The target was the thiol:disulfide interchange protein DsbE from Gammaproteobacteria.

Target sequence: MQGDKTLTQADLQGKPALVNVWATWCISCRVEHPVLNKLAEKGVVIYGINYKDDNASALKWLAEFHNPYQLDIRDEDGNLGLNLGVYGAPETFFIDAKGVIRDKFVGVIDETVWREQLAAKYQALVDEAKP

Starting minibinder sequence: SEEYYKKGGGFFEKLFEMVDDEENAMLLAEQLAGVYVVNGDKKSAEKQRKKAKSKRLRKAFEKALKVLNQ

Co-folded model of the target and the binder:
Amino acid sequence: MQGDKTLTQADLQGKPALVNVWATWCISCRVEHPVLNKLAEKGVVIYGINYKDDNASALKWLAEFHNPYQLDIRDEDGNLGLNLGVYGAPETFFIDAKGVIRDKFVGVIDETVWREQLAAKYQALVDEAKP
Amino acid sequence: SEEYYKKGGGFFEKLFEMVDDEENAMLLAEQLAGVYVVNGDKKSAEKQRKKAKSKRLRKAFEKALKVLNQ
């Protein structure tokens, strides 16, 4: 059997993503974390911005409660969040396959919020990215 | 307007420029390379290839350029 695969080409497709601003001091972030884990398990690409937080605490949180993030970006000083217009946690940006911010949701993403308000928005970005 | 961090590589180019760790940079580079392909942005991919500090990072953008050049 020839096991030639094209995974390297597939890895070059731009994809929609979520960017989630979170912190261990953010009580509400604990409420949404299980939903983020489910979304990541289903293949939603999620990047974290660990906003004004202690890195050791963040690593402990992700080890204990699972890590939904493909990458978690340290923003210990809060400068990245400030440049993005972030005022606190949690906040979630919706990024399309071209790298454009299409929407921002401020607040907790529980299952009801995802199902009723956000899933269709995300699916629209996925549909746009298809040839 | 300012909610558009989207000139060139957009949002992911900004994130890529802010990370120091090579493993994290590789993950963002793969996403950013994909953005360049979707946008047809050969110039940005070439600039990143030239700036890449490691062979792994350079390879991600070389892959994008192969797609963009064909």

All structures and outcomes described here were predicted by computation, and none was measured in an experiment.

The first variant carried Q31L, in helix 2 of the binder, where glutamine had hydrogen-bonded to the backbone of target K15. The substitution was predicted to destabilize the complex. No reliable binding arrangement emerged, but leucine has no side-chain hydrogen-bonding groups, so the loss of a polar attachment was a plausible cause.

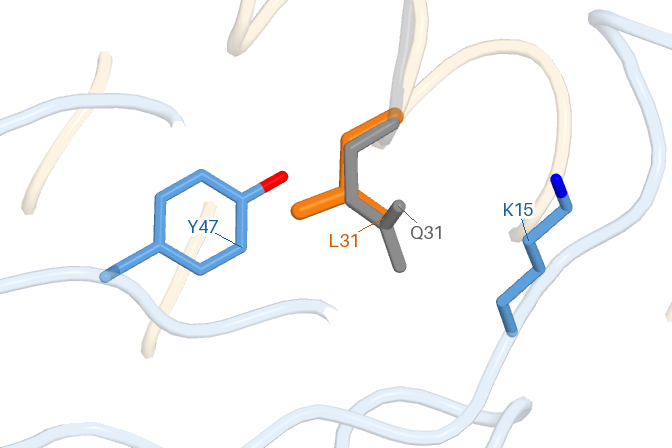
Q31L is overlaid on the earlier pose near target K15 and Y47, with the old side chain gray, the new one orange and target residues blue. The close-ups each come from a single predicted structure, whose polar contacts are dashed; only those that persist from model to model count as bonds in the text.

L28Y replaced a helix 2 leucine that lay against target Y47 and L71. This too was predicted to destabilize the complex, and the binder could not be placed with confidence. The larger, more rigid tyrosine may have fitted poorly where leucine had sat.

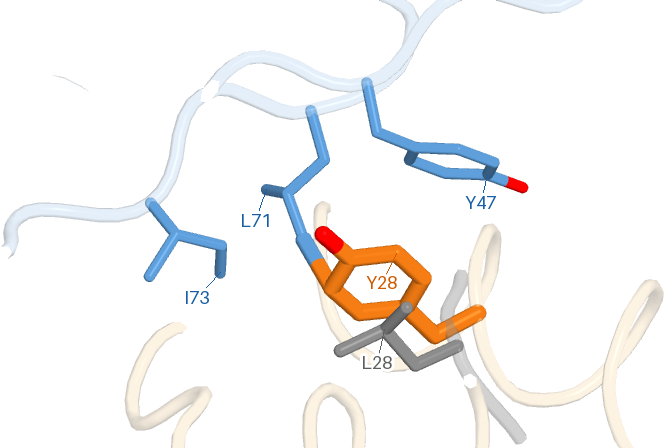
L28Y is shown beside target Y47, L71 and I73.

Y5G/F11E/F12L changed three aromatic residues. The binder's loop residue Y5 had touched target L84 and I101. In helix 1, F11 had contacted target V19, L84, I95 and I101, and F12 had met target Y47, I95 and G99. Strong destabilization of the complex was predicted, with no dependable pose. Removing so much nonpolar surface was the likely cause, although no single substitution could be blamed.

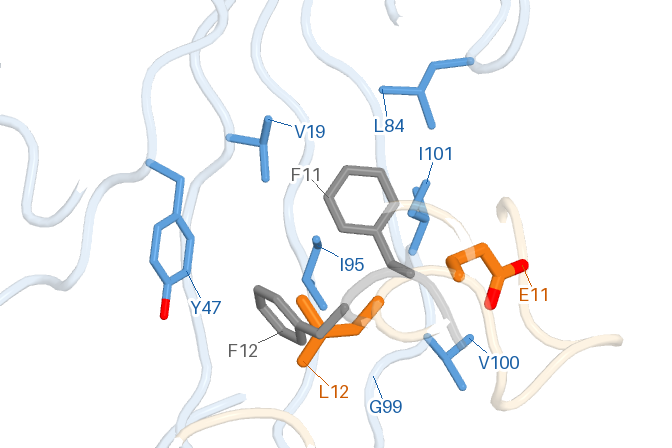
F11E and F12L appear among target V19, Y47, L84, I95 and I101.

G34P/V37I altered helix 2, where G34 shared a backbone hydrogen bond with target G14 and V37 grazed target L12. The pair was predicted to destabilize the complex. The binder shifted, bringing P34 against target D11, L12 and Q13, and I37 against target L12. Proline lacks a backbone NH and tends to distort helices, which may have outweighed the added packing.

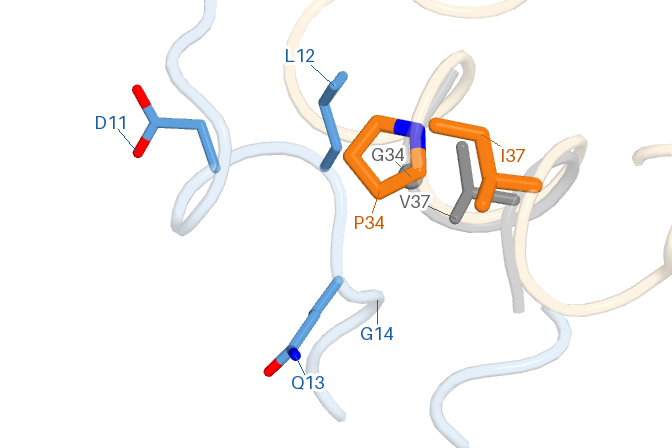
G34P/V37I is shown with target D11, L12, Q13 and G14.

M18Y exchanged a helix 1 methionine that rested on target L80. It was predicted to stabilize the complex, and this variant replaced the starting design as the current lead. Tyrosine kept the L80 contact, reached target N79 and hydrogen-bonded to target N83. A ring with a polar tip probably suited this partly nonpolar, partly polar surface.

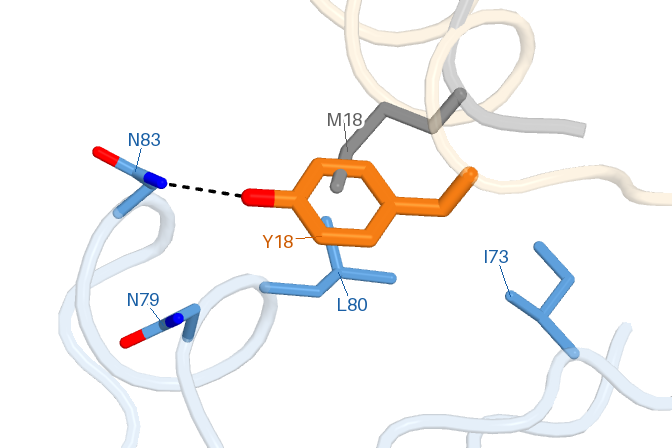
M18Y is shown near target I73, N79, L80 and N83.

G8R/Y18Q/K66Y replaced that tyrosine, a loop glycine that brushed target K98, G99 and V100, and a helix 4 lysine with no lasting target contact. Relative to the current lead, the combination was predicted to destabilize the complex. Q18 retained only the contact with target L80, while R8 placed a positive charge near target K98. Lost contacts and charge repulsion could both have contributed.

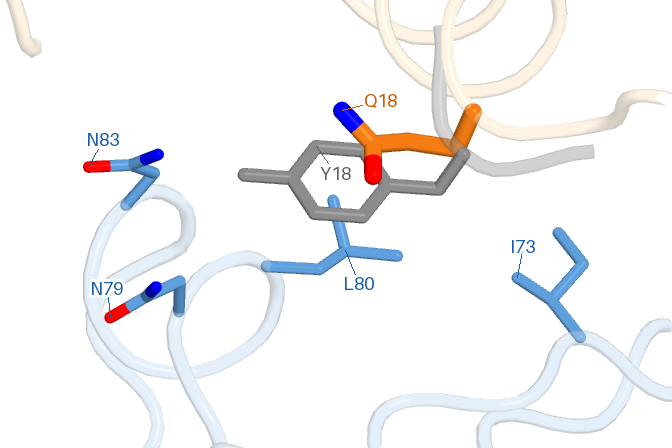
Y18Q appears alongside target I73, N79, L80 and N83.

Y18E changed only the tyrosine that engaged target N79, L80 and N83. The prediction was a sharply destabilized complex. Glutamate merely grazed target I73, suggesting that a shorter, charged side chain could not replace the ring's packing against target L80.

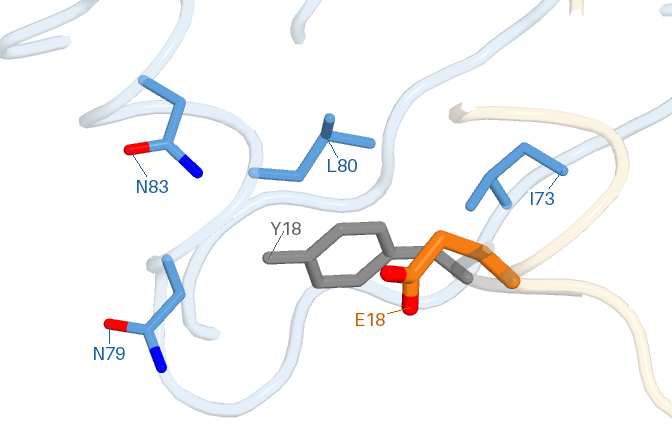
Y18E is drawn with target I73, N79, L80 and N83.

F12R replaced the phenylalanine lying against target Y47, I95 and G99. On its own, it was predicted to destabilize the complex greatly. The pose was too uncertain to interpret, but burying a charge on this largely nonpolar surface was probably costly.

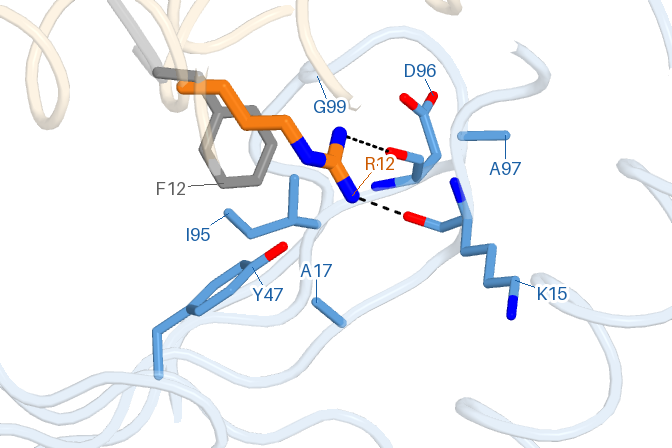
F12R is shown amid target residues including A17, Y47, I95 and G99.

L28Q returned to the leucine that contacted target Y47 and L71. A large destabilization of the complex was predicted. Glutamine still touched both partners, although binder L15 lost target L80 and binder Y18 lost target N79. Taken with L28Y, this suggested that contact alone was insufficient and that the site preferred a nonpolar side chain of moderate size.

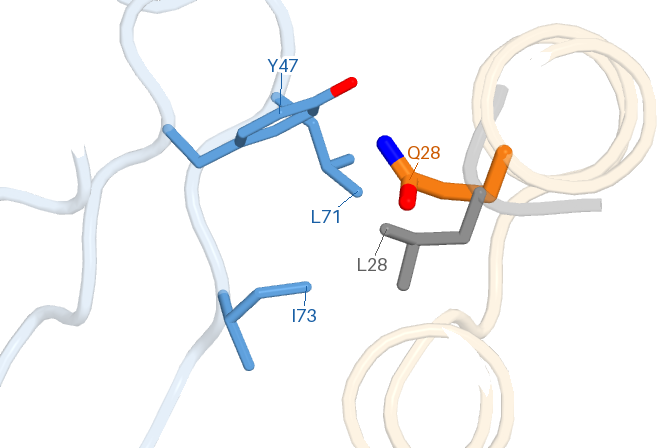
L28Q appears next to target Y47, L71 and I73.

K6Q/V38A changed a loop lysine with no persistent partner and a helix 2 valine that leaned on target K98. Together they were predicted to stabilize the complex, and both joined M18Y in the current lead. Q6 lightly touched target V100, and A38 still met target K98. These small differences did not explain the gain.

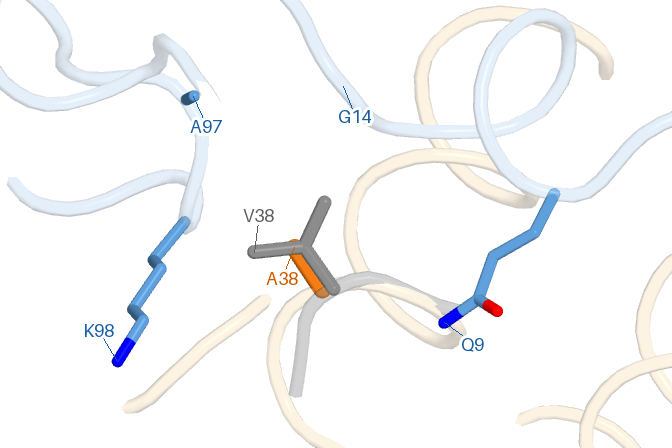
V38A is shown with target Q9, G14, A97 and K98.

G8N added a side chain to the loop glycine that skimmed target K98, G99 and V100. It was predicted to destabilize the complex. Asparagine made only glancing contacts, and binder Y5 lost a hydrogen bond to the backbone of target N83. The loop may have needed glycine's flexibility, an idea also compatible with the earlier variant containing G8R.

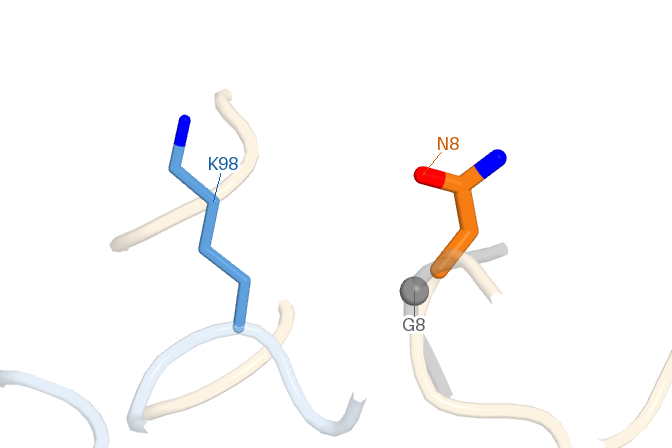
G8N is drawn beside target K98.

L27I swapped a helix 2 leucine that touched target L71 for its isomer. Stabilization of the complex was predicted, and the substitution entered the current lead. Isoleucine contacted target Y47 and Q70 as well as L71, while the binder's C-terminal end gained contacts with target L7 and T8. Branching nearer the backbone may have improved the fit.

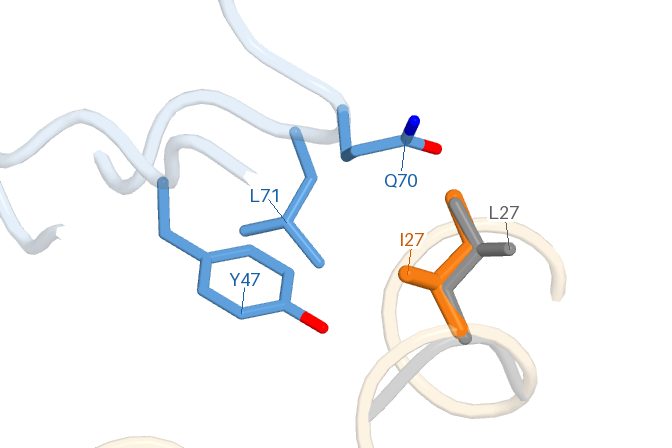
L27I is shown against target Y47, Q70 and L71.

Y5F/N24S/A38E involved three separate sites. Binder Y5 had touched target L84 and I101 and hydrogen-bonded to the backbone of target N83; in helix 2, N24 had met target L71, and A38 target K98. The set was predicted to stabilize the complex and was carried into the current lead. F5 kept target L84, S24 kept target L71, and E38 lay against target A97 and K98 while hydrogen-bonding to the backbone of target G14. That bond and a negative charge near a lysine may have helped, but no substitution was tested alone.

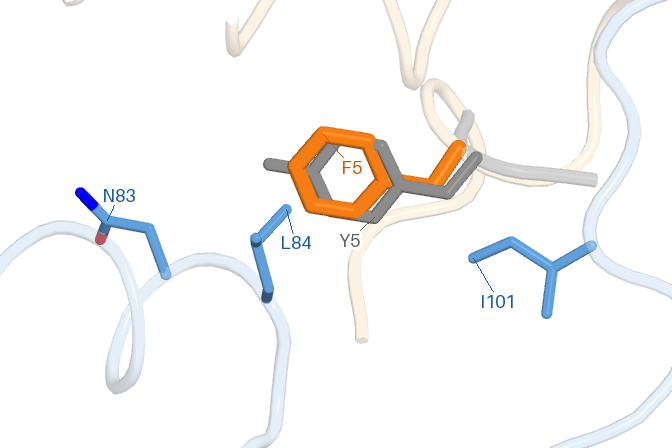
Y5F appears with target N83, L84 and I101.

F11D/Y18L/I27Q came next. Binder F11 had nestled among target V19, L84, F93, I95 and I101. Y18 by then touched target I73 and L80 and hydrogen-bonded to target D75, while I27 met target L71. This variant was predicted to destabilize the complex severely. In a shifted pose, D11 packed only against target I101, despite hydrogen bonds to the target backbone. L18 moved to target N83 and L84, and Q27 stayed on target L71. Trading a buried ring for a charge was a plausible cause, though inseparable from the other changes.

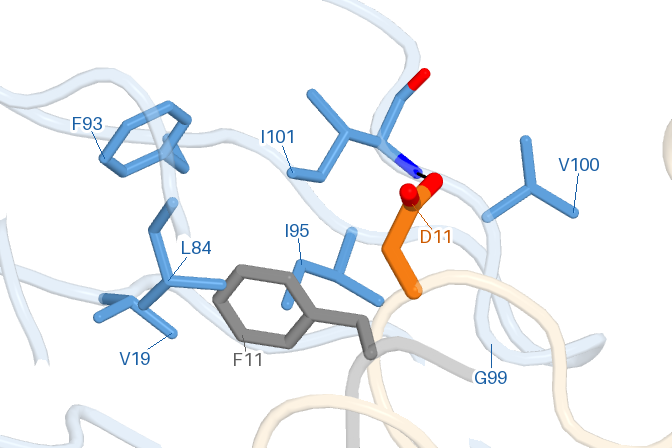
F11D is shown among target V19, L84, F93, I95 and I101.

K7A shortened a loop lysine that only brushed target V100. The complex was predicted to be destabilized. Alanine had no consistent partner, and binder E30 and A33 lost contacts with target T8 and Q9, although hydrogen bonds to the backbone of target G14 and K15 appeared. The effect may therefore have been indirect.

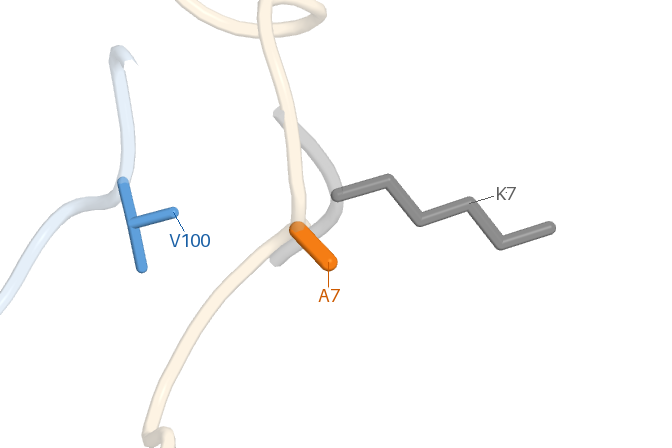
K7A is drawn near target V100.

K7Y put an aromatic ring in place of the same lysine beside target V100. It was likewise predicted to destabilize the complex. Tyrosine scarcely reached target G99 and V100, and the same helix 2 contacts disappeared. Since small and large replacements fared similarly, lysine's charge may have mattered, but its local contacts offered no explanation.

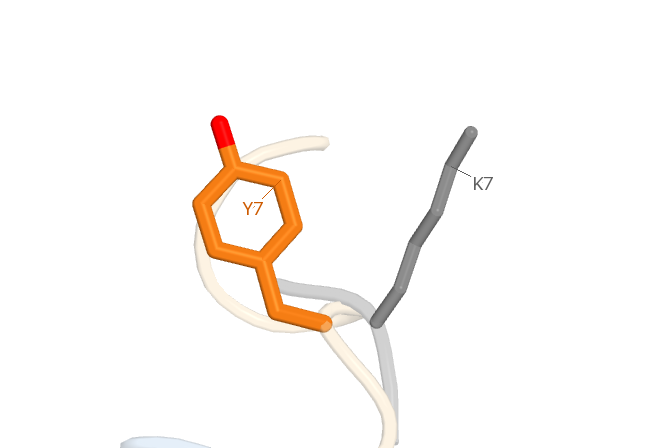
K7Y is shown with no target residue close enough to draw.

Q31F replaced a glutamine that, in the current lead, touched target L12 and Y47 and hydrogen-bonded to the latter. The substitution was predicted to destabilize the complex. Phenylalanine kept both neighbors and added target A17, but could not form the bond. As with Q31L, nonpolar bulk appeared to be a poor exchange for hydrogen bonding.

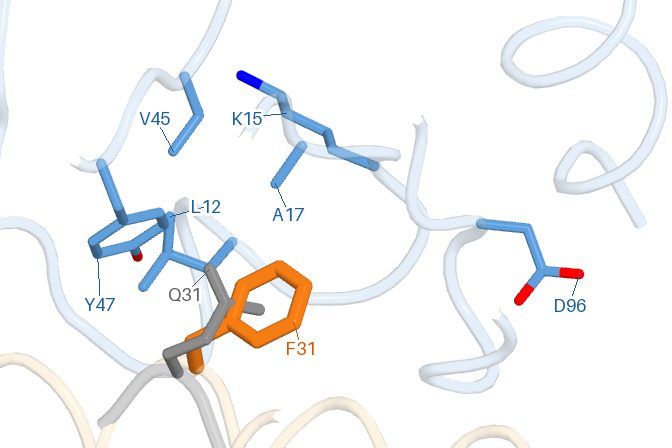
Q31F appears among target residues including L12, A17 and Y47.

The best design overall carried Y5F/K6Q/M18Y/N24S/L27I/V38E and was predicted to form a far more stable complex than the starting design.

Final sequence: SEEYFQKGGGFFEKLFEYVDDEESAMILAEQLAGVYVENGDKKSAEKQRKKAKSKRLRKAFEKALKVLNQ

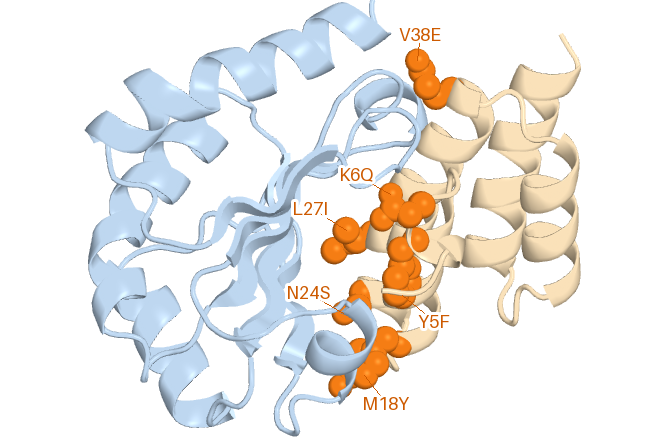
The final complex is shown with the target pale blue, the binder pale orange and the side chains that differ from the start as orange spheres.

Against DsbE, the predictions favored a nonpolar core with hydrogen bonds around it. Binder F11 and F12 covered the patch formed by target V19, Y47, L84, F93, I95 and I101, while L15 met target I73 and L80. Medium aliphatic side chains, binder I27 and L28, suited the surface around target L71. Position 18 did best with tyrosine, which combined packing on target L80 with a hydrogen bond, and position 31 with a hydrogen-bonding glutamine. Binder F5, Q6, S24 and E38 were favored only as members of combined changes.

The predictions argued against charge at binder positions 12 and 18, and probably 11, against polar or bulky residues at 28, and against purely nonpolar ones at 31. They also favored keeping the binder's K7 and G8 in the loop and, less certainly, avoiding proline at position 34.